One tyrosine stood out in this site, its aromatic ring rising from a short strand with a cysteine on either side. It belonged to a cysteine-rich stretch of an integrin beta-1-B-like protein, the target for a helical minibinder of 91 residues.

The target sequence was MDKSTDICSNNGDCVCGTCECKKRENPEERYSGKYCECDNFNCDRSNNKLCGGHGRCECRVCYCDANYTGSACDCSLDTSTCLAKNKQICNGRGTCECGVCKCTDPKFQGATCEECPTCPGVCTEHK

The binder began as PSLRMRQIDQYMKQFIKDDAVREVVLDFMSKLDDEDANVLLSAIYHYKKEGSKSSEASRRQREAIVDIMKERFPKYEADIERIFELLARDN

A model of the two together, with the target as the first chain:
Amino acid sequence: MDKSTDICSNNGDCVCGTCECKKRENPEERYSGKYCECDNFNCDRSNNKLCGGHGRCECRVCYCDANYTGSACDCSLDTSTCLAKNKQICNGRGTCECGVCKCTDPKFQGATCEECPTCPGVCTEHK
Amino acid sequence: PSLRMRQIDQYMKQFIKDDAVREVVLDFMSKLDDEDANVLLSAIYHYKKEGSKSSEASRRQREAIVDIMKERFPKYEADIERIFELLARDN
């Protein structure tokens, strides 16, 4: 019952007790591992790029470049893009998620939740 | 702790529930340069993502992650084993 049903993970041939992994038409794509269970091309993609272009795919896992995370390395850890001119994250009106402000109240908008189109202005009482 | 380590700690709260486990991880990461620490962070994220699954494929994937980390950090093999043992119990 604990025996694998797929010889060399269906990605290779058992030859003299050792798995010989299949070759891909693209020579940069390869299977690896004792049971050919690993590959470097079946990782998550973002913006139609393997590992979002911010990481390396190894054994179906994206190992992200510094300051990136997420399954496809599409989540920036850098919060500087969320820092408003008032030195607060998202003007104190949202949370910084993956380098992008998520404004808590939908009336606020803009890259750091700096705009409120529906808020009354100081000068609007005469107009 | 550095600004980067605080950012990493805040991010890890999404998938590592035990504060003590996060402290062990952060302490070890402080011994690594930023690139290596981020490689380990990626490994931990994916390990925890697979940890909610009971399939044989998921188990093999988790084992592969640990093996890759041991190969990447051979000087720290015992630390890697300790970290992933703690992560396996953080549910």

Every structure and every effect on binding that I describe was inferred by computation, and none was observed in an experiment.

That tyrosine was target Y63. In the starting model, binder S42 on helix 3 and M69 on helix 4 both lay against it. Helix 3 also followed the neighboring target backbone, while helix 1 reached target T69, L77 and T79. The two chains share many residue numbers, so I will label the target's residues as such, and all others are the binder's. Each mutant was compared with its parent, the best design up to that point.

We began on helix 4 with R60Y and A64Y, and predicted affinity was lower. R60 had only grazed target S9, and its replacement found no lasting partner. Y64 reached much farther than the alanine, resting on target C38 and C59 and hydrogen bonding to target E58. Elsewhere, however, Y11 came away from target L77 and Y45 from target G70. Perhaps the new ring made its contacts at the expense of the overall fit. The starting design remained the parent.

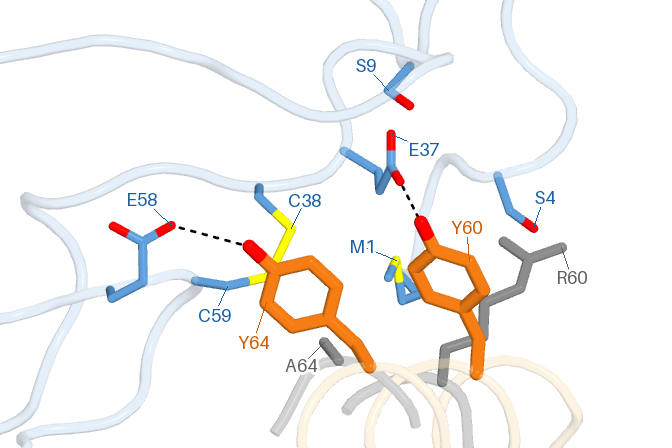
A64Y and R60Y near target S9, C38, E58 and C59, with old side chains in gray, new ones in orange and target residues in blue. Each close-up shows one of several predicted models, with close polar atoms joined by dashes; some don't hold up in repeat predictions, and the text doesn't count them.

N38S with I65R was predicted to stabilize the complex. On helix 3, the smaller serine kept the asparagine's hydrogen bonds to the backbone of target C64, D65 and Y68, though it no longer packed on target D65 and A66. On helix 4, I65 had simply rested on target V61. Arginine, with its long stem and polar tip, kept that contact, lay along target C59, and hydrogen bonded to the C59 backbone and to target Y63. R60 also engaged target S9, Y35 and E37, while K49 lost its salt bridge to target D44. The arginine's reach offered a plausible explanation, but neither mutation was tested alone. Both were carried forward in the new parent.

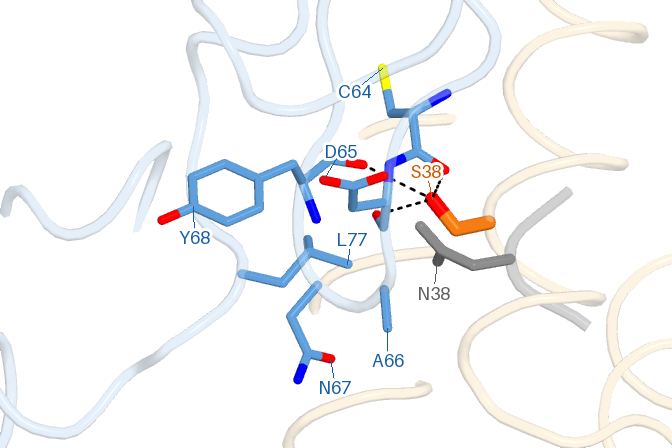
N38S beside the target segment from C64 to Y68.

The calculation disfavored the next mutant, E35T with R65L. Position 35, on helix 3, hardly reached target A66 as either glutamate or threonine. L65 still met target V61, but it had no polar tip to bond with target C59 or Y63, and Q61 lost its hydrogen bond to the backbone of target E37. I suspect the looser hold of helix 4 contributed. The parent was kept.

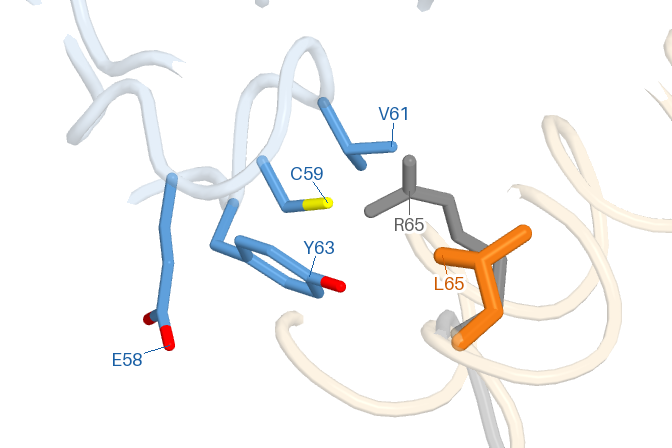
R65L beside target E58, C59, V61 and Y63.

A64K and M69L, both on helix 4, gave a much lower predicted affinity, and the binder could not be placed with confidence. In the parent, A64 sat just at the edge of target E37, C38 and C59, and M69 lay against target Y63. A long lysine may have crowded the first spot, or a branched leucine may have fitted the ring less well than flexible methionine. Without a reliable pose, these remained guesses.

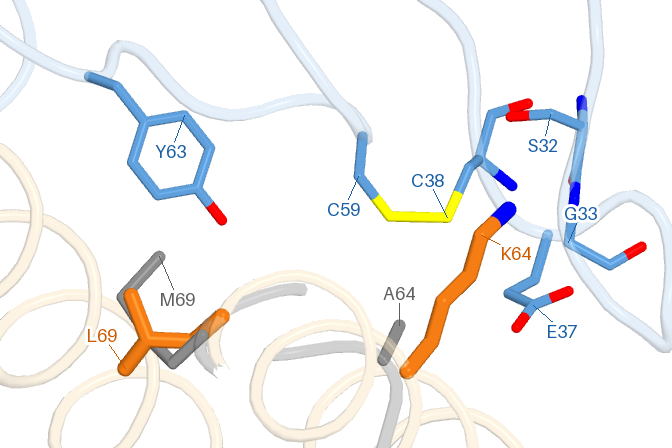
A64K and M69L laid onto the parent's pose, near target E37, C38, C59 and Y63.

With R4Y and R65I, predicted affinity was essentially unchanged. On helix 1, R4 had hydrogen bonded to target N67. The tyrosine bonded to that residue's backbone and packed on both it and target L77. Meanwhile, the restored isoleucine at 65 touched only target V61, although Q61 picked up the backbone of target C59. Gains and losses may have cancelled, so a design could evidently hold its ground without R65. The parent stayed.

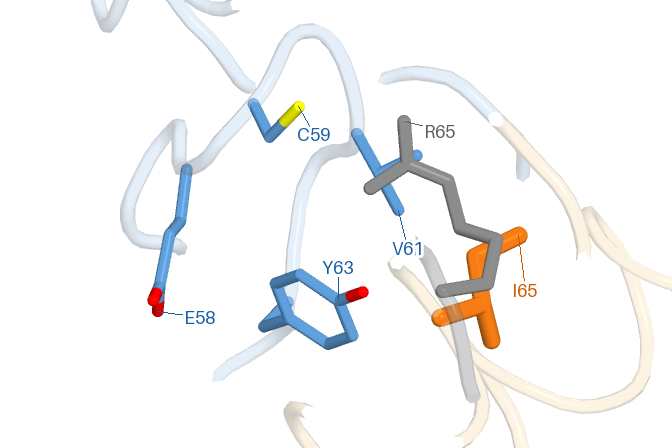
R65I with target E58, C59, V61 and Y63.

On helix 1, Q7G and I8T were predicted to destabilize the complex. Q7 had rested on target T79 and hydrogen bonded to the backbone of target C96, and I8 had packed on target L77. Glycine and threonine only brushed that leucine. Both mutations removed side-chain surface, and glycine also tends to weaken a helix, so either could have been responsible. Neither was kept.

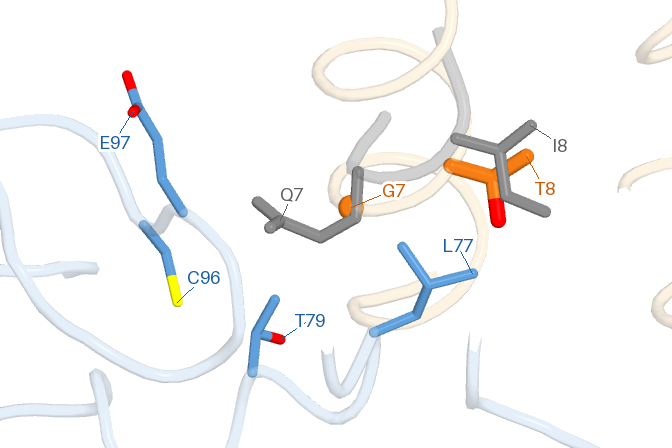
Q7G and I8T facing target L77, T79 and C96.

S42L with I68V was strongly disfavored by the calculation, which found no dependable binding pose. The parent's S42 was tucked against target Y63 and hydrogen bonded to the backbone of target C64. Leucine needs more room and has no hydroxyl, which made it my main suspect. Still, valine also shortened the helix 4 side chain that had rested on target C59.

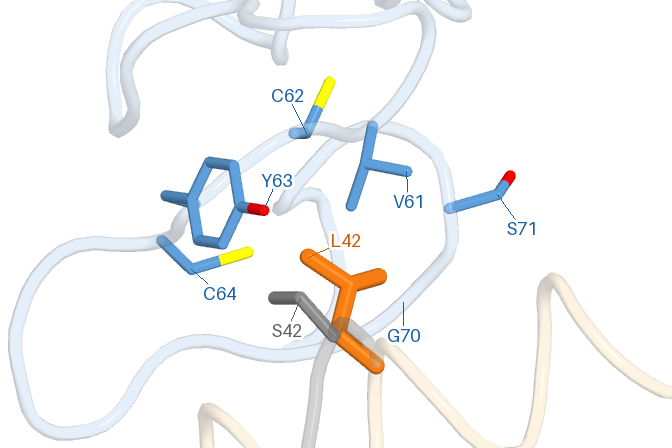
S42L among target V61, C62, Y63, C64, G70 and S71.

Then came Q7K and R65K, for which predicted affinity was lower. K7 kept the bond to the backbone of target C96, but shifted its packing from target T79 to L77. K65 preserved the positive charge and the contact with target V61, yet let go of target C59 and Y63. Charge alone apparently did not reproduce what arginine's broad, branched tip had done. The parent stood.

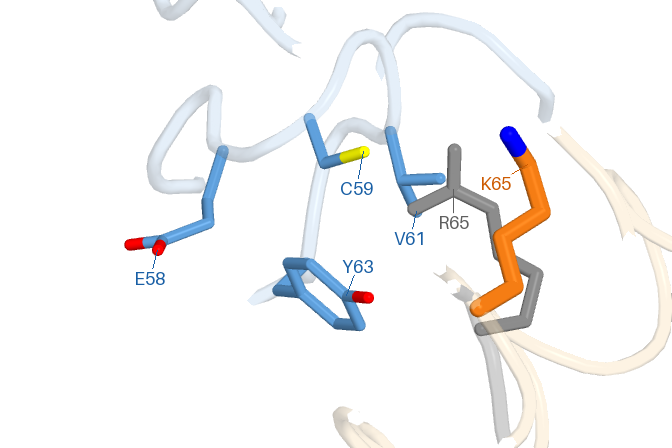
R65K next to target E58, C59, V61 and Y63.

The combination of V39A and I68M was predicted to destabilize the complex. Position 39, on helix 3, remained at the fringe of target Y63 and C64, while the methionine traded isoleucine's contact with target C59 for target E58 and Y63. These contacts did not explain the decline, and the mutant was set aside.

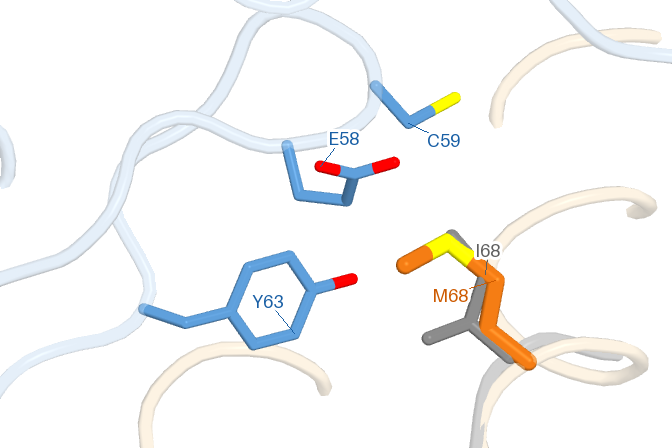
I68M near target E58, C59 and Y63.

R4L together with E35Q was favored by the calculation. L4 gave up the arginine's hydrogen bond to target N67 and settled against target L77, one nonpolar side chain on another. E35 had scarcely reached target A66, whereas Q35 packed on target D65 and A66 and hydrogen bonded to the backbone of target C64 and A66. An amide can donate to backbone carbonyls, as a carboxylate cannot, and it brings no negative charge toward the target's aspartate. S38 shifted its bonding from target C64 and D65 to N67, and Q10 gained the backbone of target C96. The credit belonged to the pair, and both mutations entered the new parent.

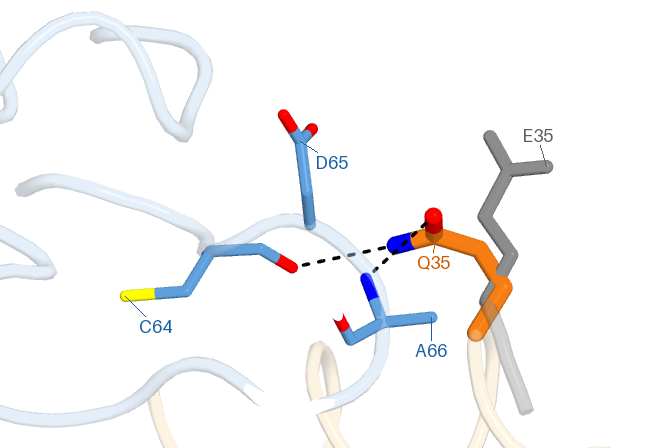
E35Q alongside target C64, D65 and A66.

Predicted affinity was far lower for Q10Y with S42Y, and no trustworthy pose emerged. Q10, on helix 1, had packed on target T95 while bonding to the backbone of target C96. S42 had occupied its spot by target Y63 and C64. This was another failed placement with a large residue at 42, suggesting that space there was tight, though again a partner mutation clouded the picture.

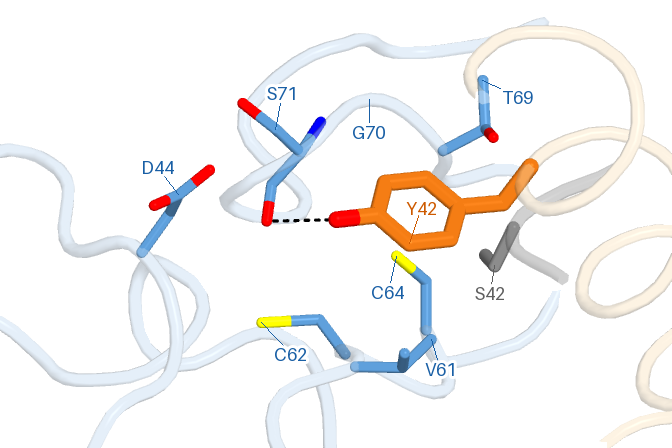
S42Y surrounded by target V61, C62, C64, T69, G70 and S71.

I8L and R65K were predicted to destabilize the complex severely. L8 actually packed on target L77, which I8 only skimmed in this parent. Lysine at 65 once more kept target V61 but lost target C59 and Y63. In addition, I68 left target Y63, which it had reached in the parent, and Q10 lost its bond to target C96. These scattered losses fitted the direction of the result better than its size. The parent was retained.

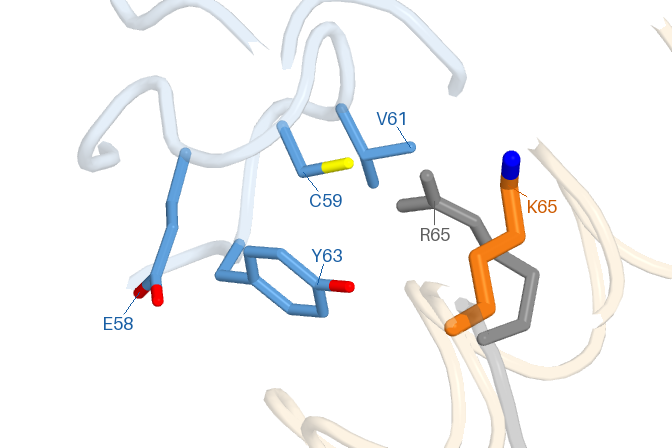
R65K against target E58, C59, V61 and Y63.

Q14K with E81D made no appreciable difference to predicted affinity. Q14, on helix 1, had no stable partner, and the lysine came only marginally within reach of target E97, forming no salt bridge. Position 81, on helix 5, stayed clear of the target. Y11 gained a contact with target C75, but the parent was not displaced.

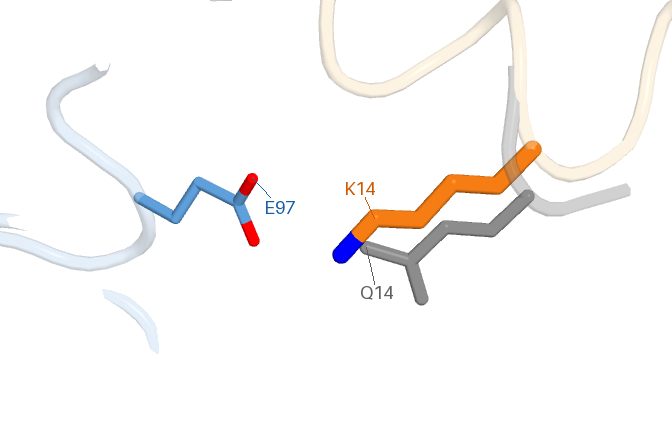
Q14K near target E97.

The calculation was indifferent to Y76N and R89A. Position 76 lay in a loop and position 89 on helix 5, and neither held a steady contact with the target before or after. That probably explained why such substantial changes in chemistry were tolerated. Neither was adopted.

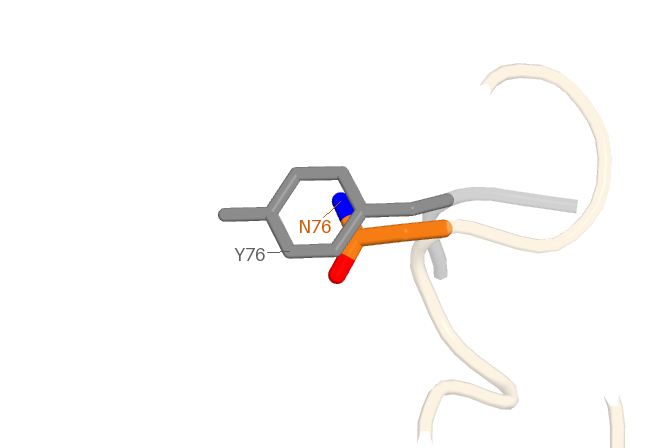
Y76N, with no target residue close enough to be drawn.

Back on helix 1, Q10I and Y11R lowered predicted affinity. Isoleucine had no amide to offer the backbone of target C96, and it lost the packing on target T95 as well. R11 still lay on target T69, but without the tyrosine's hydrogen bond to the backbone of target G70. Losing these polar anchors was a likely cause, and the parent stayed.

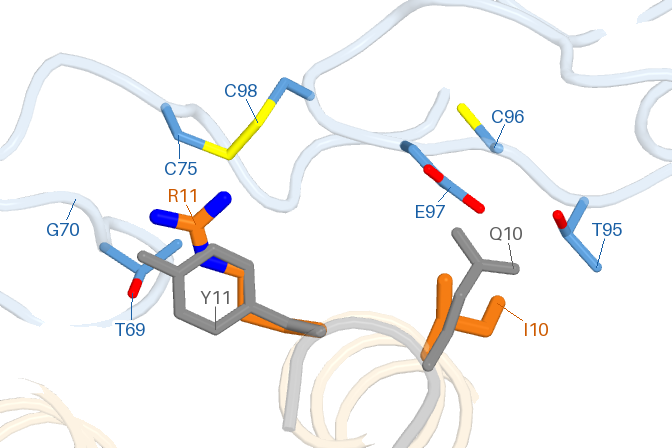
Q10I and Y11R near target T69, G70, T95 and C96.

D34Y and H46A, both on helix 3, were heavily disfavored by the calculation. Position 34 remained on the margin of target A66 and N67. H46 had spanned target V61 and S71, but alanine reached only the valine. Q10, S38 and I68 also lost contacts, with target C96, A66 and Y63 respectively. The histidine ring may have helped seat the whole binder, although the tyrosine could not be ruled out as a cause. Both mutations were dropped.

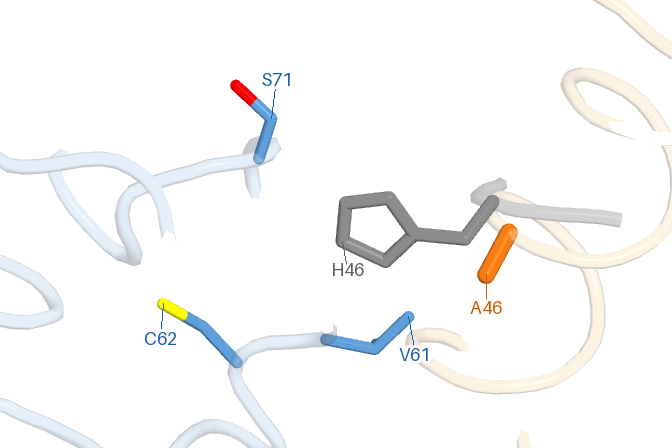
H46A with target V61, C62 and S71.

For Q7I and Q61A, predicted affinity was lower. I7 kept the packing on target T79 but could not bond to the backbone of target C96, and Q10 lost its bond there too. On helix 4, A61 gave up the glutamine's hydrogen bond to the backbone of target E37. Removing amides that reached the target backbone seemed costly at one or both ends of the interface, and the parent was kept.

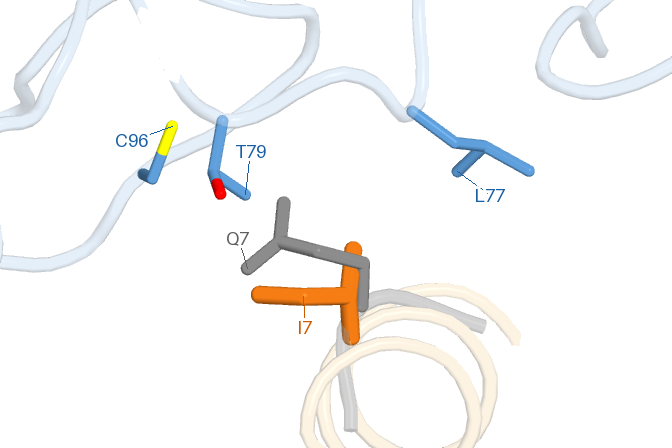
Q7I beside target L77, T79 and C96.

K49R with R65E left predicted affinity about where it had been. On helix 3, the lysine had only hovered near target D44, and the arginine formed a salt bridge with it. E65 touched target V61 but lost target C59 and Y63, while V39 now packed on target Y63 and S42 bonded to the backbone of target C62. The salt bridge may have offset the losses. Even so, tolerating a charge reversal argued against any strict need for a positive residue at 65. The parent remained.

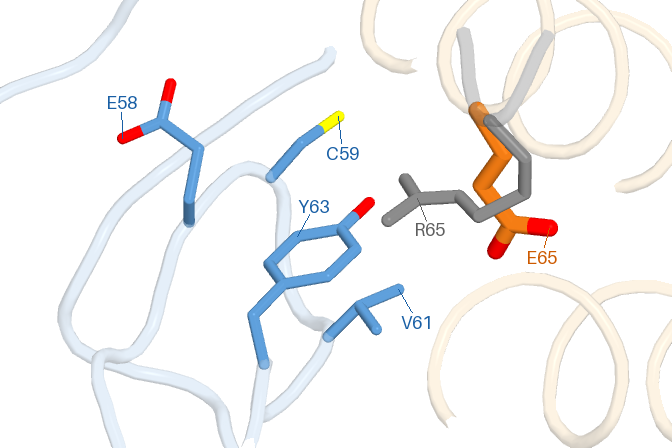
R65E near target E58, C59, V61 and Y63.

Q10N and R65Y were predicted to destabilize the complex greatly. Asparagine kept the amide but, being a carbon shorter, no longer held target T95 or C96. Y65 rested only on target V61, while Q61 lost target E37 and I68 lost target Y63. Helices 1 and 4 had both surrendered contacts, which may have accounted for the steep drop. The mutant was not taken forward.

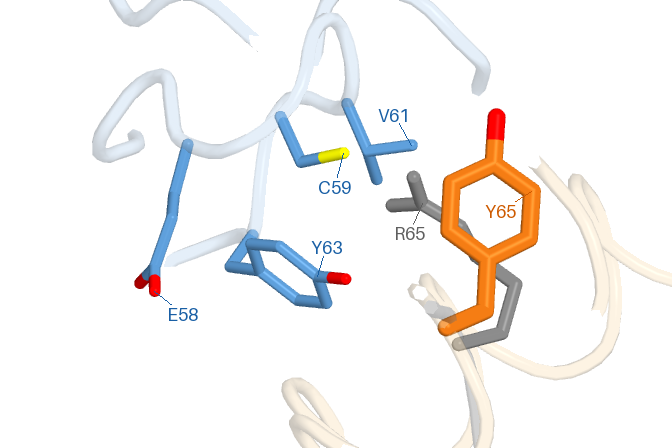
R65Y among target E58, C59, V61 and Y63.

The best design overall therefore carried R4L, E35Q, N38S and I65R. Its predicted affinity was far higher than that of the starting design, and its interface was modelled with confidence.

Its sequence was PSLLMRQIDQYMKQFIKDDAVREVVLDFMSKLDDQDASVLLSAIYHYKKEGSKSSEASRRQREARVDIMKERFPKYEADIERIFELLARDN

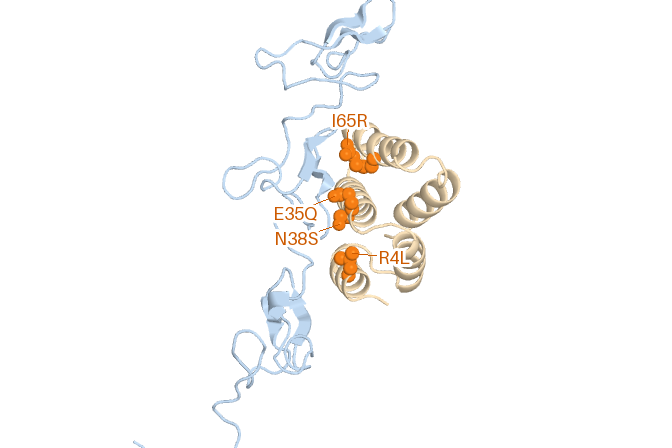
The whole final complex, with the target in pale blue, the binder in pale orange and the side chains that differ from the start as orange spheres.

So what did this target want from a binder? Since the mutations came in pairs, my answers are inferences. At the center, the predictions favored a small polar S42 against target Y63 and C64, with M69 and I68 flanking the tyrosine and the H46 ring across target V61 and S71. Along the exposed target backbone they favored neutral hydrogen-bonding side chains: Q35 and S38 by the segment from target C64 to N67, Q7 and Q10 at target C96, Y11 at target G70, and Q61 at target E37. Nonpolar L4 suited target L77. At 65, where every residue tried touched target V61, only arginine also reached target C59 and Y63, although isoleucine and glutamate broke even alongside other mutations.

The predictions weighed against bulk at 42 or 64, against trimming H46, against lysine at 65, and against replacing the glutamines of helix 1 that reached target C96. Changes away from the interface brought little. Above all, they favored side chains with the length and hydrogen-bonding groups to meet the target backbone without crowding the strand around target Y63.